User: The target is a GNAT family acetyltransferase from Eubacteriales.

Target sequence: MKHHGYTQPIHNFIEIQKKRQAERRLPFGTGGVMDKQLTIRDFHLGDREEFIRMQVDFYSSTATLHGLSPQQSREIFDQTVRINPYARGLILESGGEIVGYAHLSFTHSNEVCGMVLLIEELYLKPEHQGKGFGSQVFDWLFEEYRGKVKRFRLEVTKVNDGAIRLYKRRGFEELDYLQMVWDDK

Starting minibinder: MSDSNDENSITDEEREEILELIRKEKGEDLEDARQLWRETLMVLMANGLHKDAEQMMRLANKMLD

Structure prediction before any mutation:
Amino acid sequence: MKHHGYTQPIHNFIEIQKKRQAERRLPFGTGGVMDKQLTIRDFHLGDREEFIRMQVDFYSSTATLHGLSPQQSREIFDQTVRINPYARGLILESGGEIVGYAHLSFTHSNEVCGMVLLIEELYLKPEHQGKGFGSQVFDWLFEEYRGKVKRFRLEVTKVNDGAIRLYKRRGFEELDYLQMVWDDK
Amino acid sequence: MSDSNDENSITDEEREEILELIRKEKGEDLEDARQLWRETLMVLMANGLHKDAEQMMRLANKMLD
Repeated sequence: MKHHGYTQPIHNFIEIQKKRQAERRLPFGTGGVMDKQLTIRDFHLGDREEFIRMQVDFYSSTATLHGLSPQQSREIFDQTVRINPYARGLILESGGEIVGYAHLSFTHSNEVCGMVLLIEELYLKPEHQGKGFGSQVFDWLFEEYRGKVKRFRLEVTKVNDGAIRLYKRRGFEELDYLQMVWDDK
Repeated sequence: MSDSNDENSITDEEREEILELIRKEKGEDLEDARQLWRETLMVLMANGLHKDAEQMMRLANKMLD
């Protein structure tokens, strides 16, 4: 099937980027009153060992249905530390320290006529929970992907009541489909 | 541009302009160049340009290594 969706959005993107590069300005300095502000950044190779420890801990909790080996975690990191249009790994920092991570995937859905962002994992170290960082991650994601994705999705285990309450407060609703899987052996 | 094109393909001119933008960004900061590549691939994917996105992904990883 052909449709008349030209490369006009690509042309517009290019022109926007040309303007940004031509009009690049020095950043303003801001007063340091954002002591609890989360900094969110992409994976760097130096994050590998810290990420593995965090992801293994995530999979040892009630947030998941099964555990994860350090070797599996290393493979996941190596798949996402490079440019990958299907997945994105994010490090969460506060005060120059890593406090957690988020792992995202992207797919298309005909139901929403566009891109869907699946929040695969959202992890905060135990000592950094209950400080509003989870909400800041959602705020960042909603702004980062404004106009770029049509739906945010996540999966949560039925026993993870704390996470379910957080997601409902953020406006998530249960999706009324039964998920079924078939794994290639 | 009155031709009926394959609407799933960027033009050679668009490709070269994207590459020039990325080269300029890489000269400034590698992280900014990685971000520009990520944004480029997202725009391509969002507009159904999957063959172009796959080609550009391979180029991005080669260029940023």

Advisor: Every structure here is predicted, and every binding outcome is inferred from those structures rather than measured.

User: What happens with asparagine in place of the binder's Glu39 and leucine in place of its Asn47?

Advisor: The mutant ranks about the same, so the starting design remains the current lead. In helix 3, position 39 keeps its contact with target Phe13 but, now neutral, loses its salt bridge to target Arg20. Leu47 rests against target Pro9, as the asparagine does.

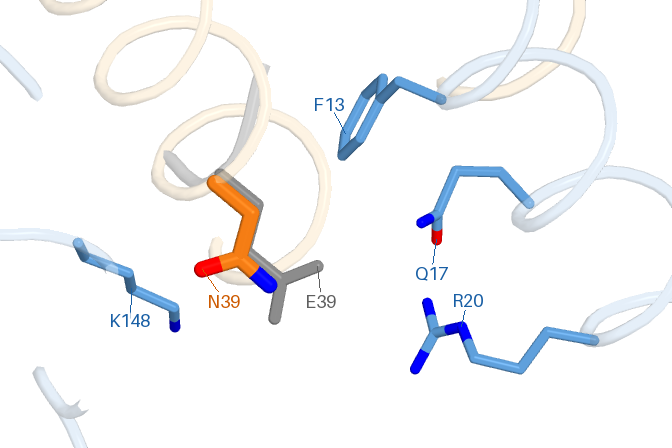
Asparagine in place of Glu39, with the old side chain gray, the new one orange, and target Phe13, Gln17, Arg20 and Lys148 blue. In every panel, a dashed line is a polar contact in that particular model; the text goes by what most predictions agree on, which may be fewer bonds.

User: What about histidine in place of the binder's Ile10 and tyrosine in place of Met42?

Advisor: Predicted binding is weaker, and neither mutation is kept. In the current lead, binder Ile10, in a loop, meets the target's own Ile10, while Met42 in helix 3 touches target Phe106. The mutant cannot be placed reliably. Rigid, partly polar rings may suit these hydrophobic spots poorly, though either mutation could be responsible.

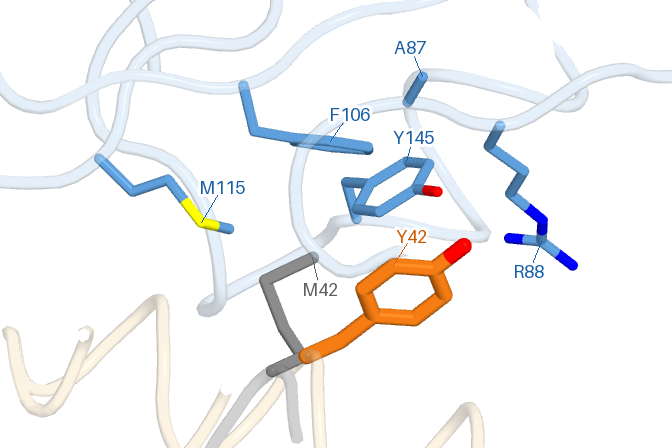
Tyrosine in place of Met42, with target Arg88, Phe106, Met115 and Tyr145.

User: And glutamate in place of Arg38, with leucine in place of Met57?

Advisor: This mutant ranks lower and is dropped. Arg38 in helix 3 forms a salt bridge with target Asp42 and lies against target Arg88, while Met57 in helix 4 contacts target Pro85. Glutamate could repel Asp42, but the mutant's position on the target is uncertain, and the leucine may contribute too.

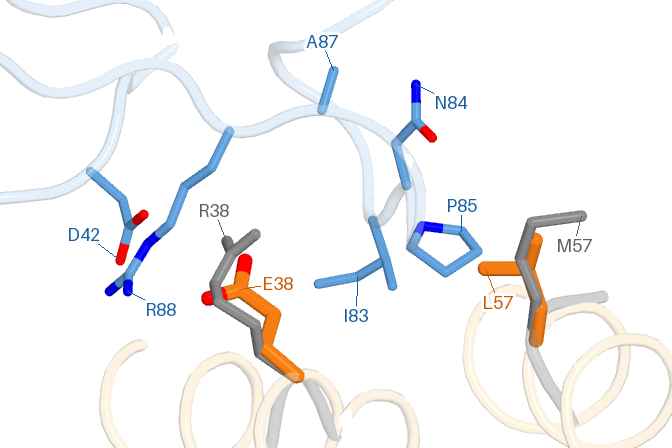
Glutamate in place of Arg38 and leucine in place of Met57, overlaid on the earlier design's pose, with target Asp42, Pro85 and Arg88.

User: How about lysine in place of Gln35 and leucine in place of Trp37?

Advisor: The mutant is predicted to bind far more tightly and becomes the current lead. Both positions are in helix 3. Lys35 gives up glutamine's hydrogen bond to target Arg88, while Leu37 reaches target Ile83, where tryptophan has no consistent target contact. Binder Leu41 also gains contact with Ile83, and binder Met42 and Ala46 with target Met115. The smaller leucine may let the helix settle onto these hydrophobic residues, but neither mutation is tested alone.

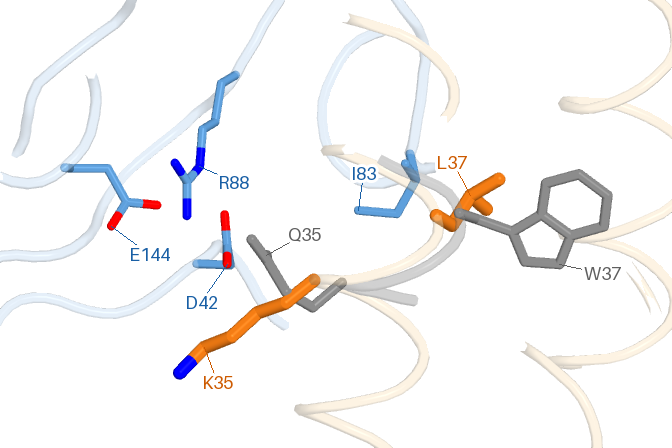
Lysine in place of Gln35 and leucine in place of Trp37, with target Asp42, Ile83, Arg88 and Glu144.

User: What comes of tryptophan in place of Arg38 and asparagine in place of Met45?

Advisor: The predicted effect is strongly negative, so the current lead stands. Arg38 pairs with target Asp42, and Met45, further along helix 3, nestles against target Pro85, Tyr86 and Met115. No dependable arrangement emerges for the mutant. Removing the positive charge and putting a short polar group on a hydrophobic patch are both plausible causes.

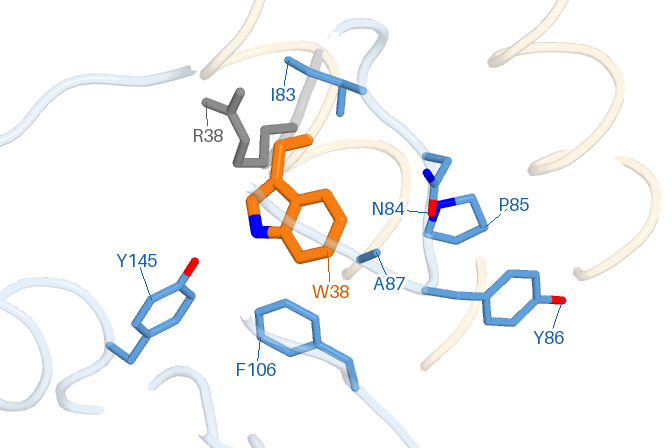
Tryptophan in place of Arg38, with target Ile83, Pro85, Tyr86 and Phe106.

User: What about leucine in place of Met42 and glutamate in place of Arg58?

Advisor: The pair is predicted to improve binding, making this mutant the current lead. Met42 touches target Phe106 and Met115, whereas Leu42 touches target Met115, Tyr145 and Lys148, suggesting that a branched aliphatic side chain fits well here. Position 58 in helix 4 has no lasting target contact with either residue, although nearby binder Glu54 gains packing against target Tyr86. Either mutation could contribute.

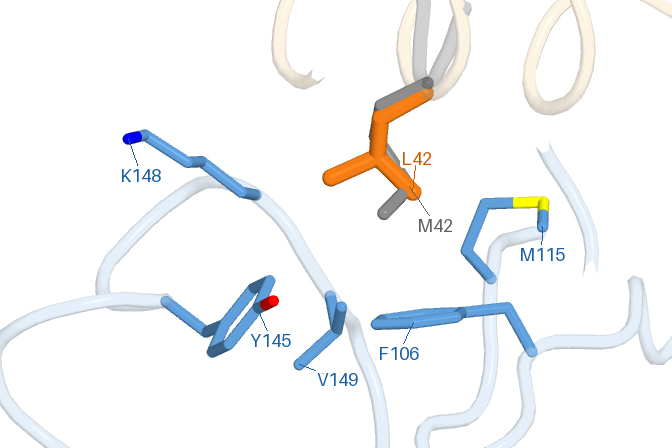
Leucine in place of Met42, with target Phe106, Met115, Tyr145 and Lys148.

User: And isoleucine in place of Val43, with alanine in place of Met57?

Advisor: This mutant ranks higher and takes over as the current lead. In helix 3, Val43 contacts target Phe13, and the longer isoleucine reaches target Ile10 as well. Met57 by now leans on target Asn84, while alanine only grazes the target loop from Ile83 to Pro85. Fuller hydrophobic packing, less crowding at the loop, or both may explain the gain.

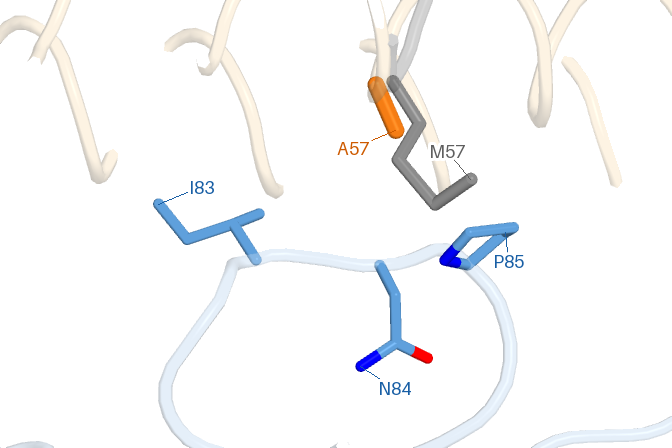
Alanine in place of Met57, with target Ile83, Asn84 and Pro85.

User: How do asparagine in place of Glu54 and tyrosine in place of Asn61 fare?

Advisor: They are predicted to impair binding and are not carried forward. In helix 4, Asn54 preserves glutamate's hydrogen bond and packing with target Tyr86. Tyr61 still lies against target Arg82 but loses asparagine's hydrogen bond to the backbone of target Ile83. That loss is a plausible cause, though removing the charge at position 54 may also matter.

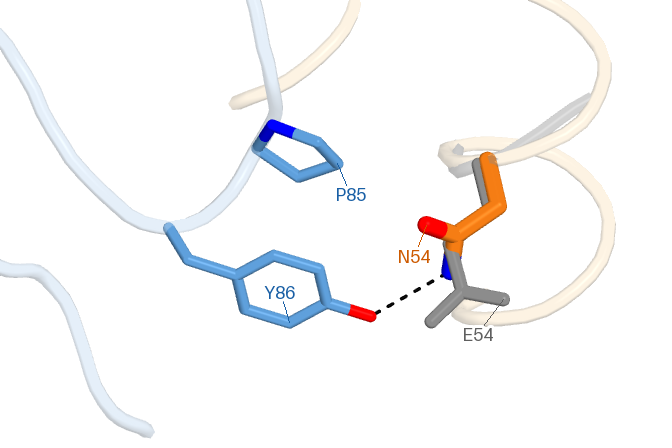
Asparagine in place of Glu54, with target Pro85 and Tyr86.

User: What about lysine in place of Glu13 and glutamine in place of Arg34?

Advisor: Predicted binding is essentially unchanged, and the current lead stays. Position 13 in helix 2 does not engage the target with either charge. In helix 3, Gln34 contacts target Ile83 as arginine does, so that contact appears not to need a charge.

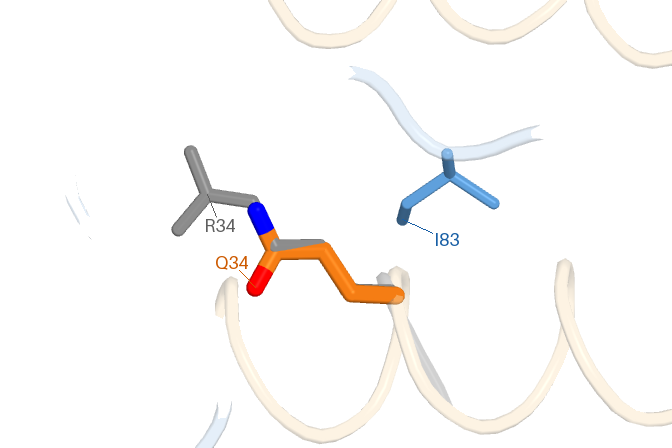
Glutamine in place of Arg34, with target Ile83.

User: And glycine in place of Ser9, together with glutamine in place of Arg34?

Advisor: The predicted effect is neutral, so neither is kept. Loop position 9 only brushes target Thr7, before and after, and Gln34 again holds the contact with target Ile83. Binder Glu31 no longer sits close to the like-charged target Asp42, with no evident benefit.

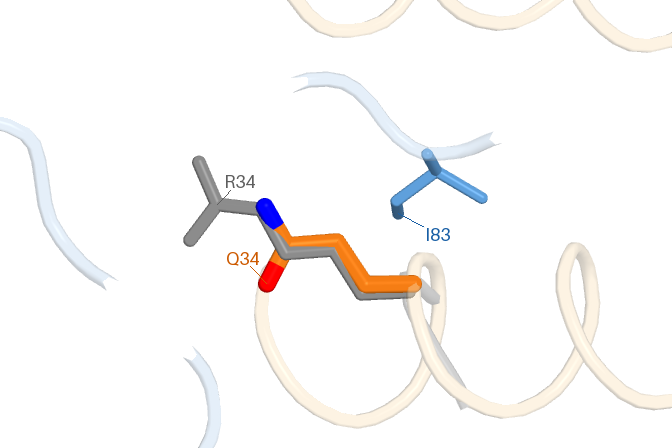
Glutamine in place of Arg34, beside target Ile83.

User: What if glycine in place of Ser9 comes with serine in place of Asp29?

Advisor: The mutant ranks about level with the current lead, which is retained. Gly9 loses serine's faint contact with target Thr7, and position 29, also in a loop, has no regular partner on the target either way.

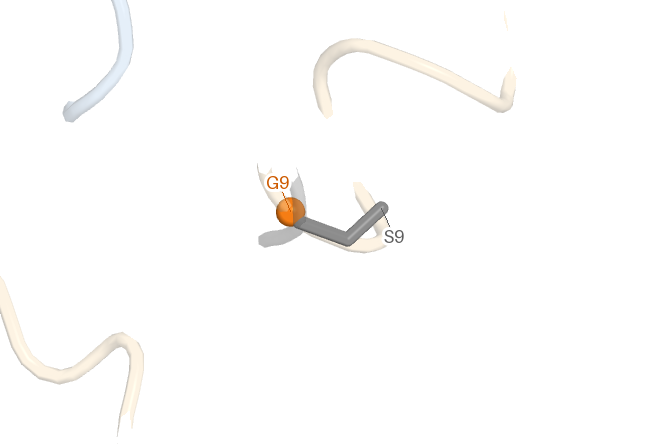
Glycine in place of Ser9, with no target residue near enough to draw.

User: How about proline in place of Glu7 and glutamine in place of Arg34?

Advisor: Predicted binding stays much the same, and both are left behind. Proline loses the contact that Glu7, in helix 1, makes with target Tyr6, suggesting that it contributes little. Gln34 still rests on target Ile83.

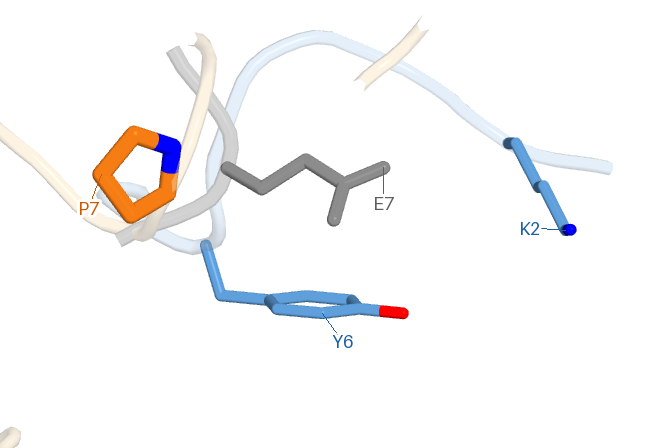
Proline in place of Glu7, with target Lys2 and Tyr6.

User: And lysine in place of Glu13, with glutamate in place of Gln55?

Advisor: The ranking hardly moves, so the current lead holds. Neither position 13 nor position 55, in helix 4, makes a persistent target contact before or after, which probably explains why their charges can change.

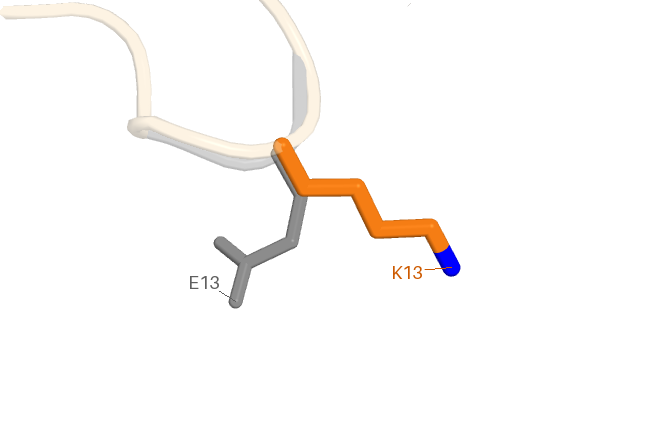
Lysine in place of Glu13, with no target residue close enough to show.

User: What happens with aspartate in place of both Glu7 and Glu39?

Advisor: The mutant is predicted to bind about as tightly and is not adopted. Asp7 loses contact with target Tyr6. The shorter Asp39 keeps its packing with target Phe13 and its salt bridge to target Lys148, but loses the bridge to target Arg20. A new salt bridge between binder Lys35 and target Glu144 may compensate.

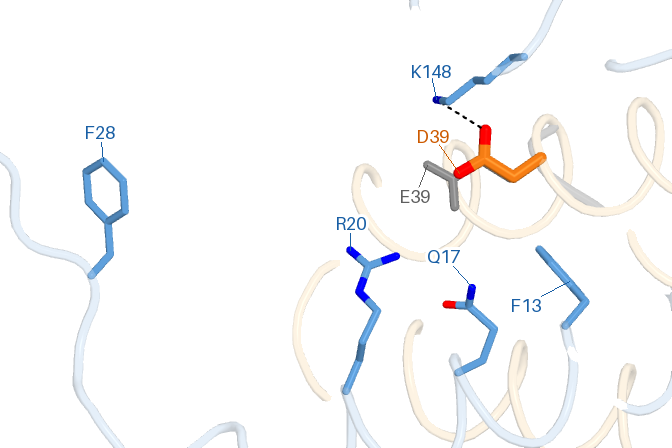
Aspartate in place of Glu39, with target Phe13, Arg20 and Lys148.

User: What about tryptophan in place of Met45 and asparagine in place of Ala57?

Advisor: Predicted binding is far weaker, and neither is kept. Met45 fits against target Pro85, Tyr86 and Met115, while Ala57 skims the target loop from Ile83 to Pro85. Both replacements are larger and may crowd that loop, but the modelled complex is too uncertain to show their contacts.

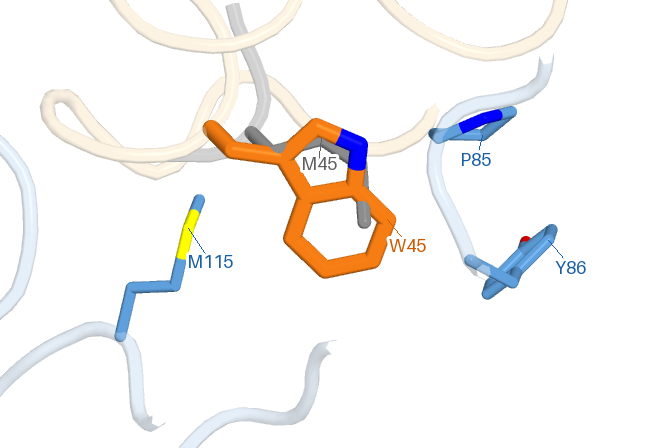
Tryptophan in place of Met45, with target Pro85, Tyr86 and Met115.

User: Which design ranks highest overall?

Advisor: The current lead, which ranks far higher than the start and has a confidently predicted interface. Its mutations give it Lys35, Leu37, Leu42, Ile43, Ala57 and Glu58.

Its sequence: MSDSNDENSITDEEREEILELIRKEKGEDLEDARKLLRETLLILMANGLHKDAEQMAELANKMLD

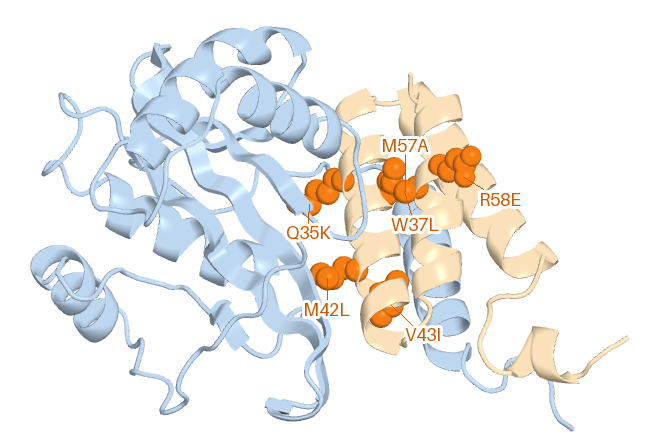
The whole final complex, with the target pale blue, the binder pale orange, and side chains that differ from the start as orange spheres.

User: What does this target want from a binder?

Advisor: The predictions favor an aliphatic face on helix 3. Binder Leu37 and Leu41 cover target Ile83, Leu42 sits among target Phe106, Met115 and Tyr145, Ile43 spans target Ile10 and Phe13, and Met45 meets target Pro85, Tyr86 and Met115. From helix 2, Ile18 and Leu21 add packing against target Ile14, though no mutant tests them.

Around this face, the predictions favor a positive Arg38 opposite target Asp42, a small residue at 57, and hydrogen bonds from Glu54 to target Tyr86 and from Asn61 to the backbone of target Ile83. Binder positions 7, 9, 13, 29, 34, 39, 47 and 55 tolerate the replacements tried.

Because the mutations come in pairs, blame for any single one is tentative. Still, the predictions argue against bulky aromatics at binder positions 38, 42, 45 and 61, a reversed charge at 38, and polar replacements at 10, 45 and 57.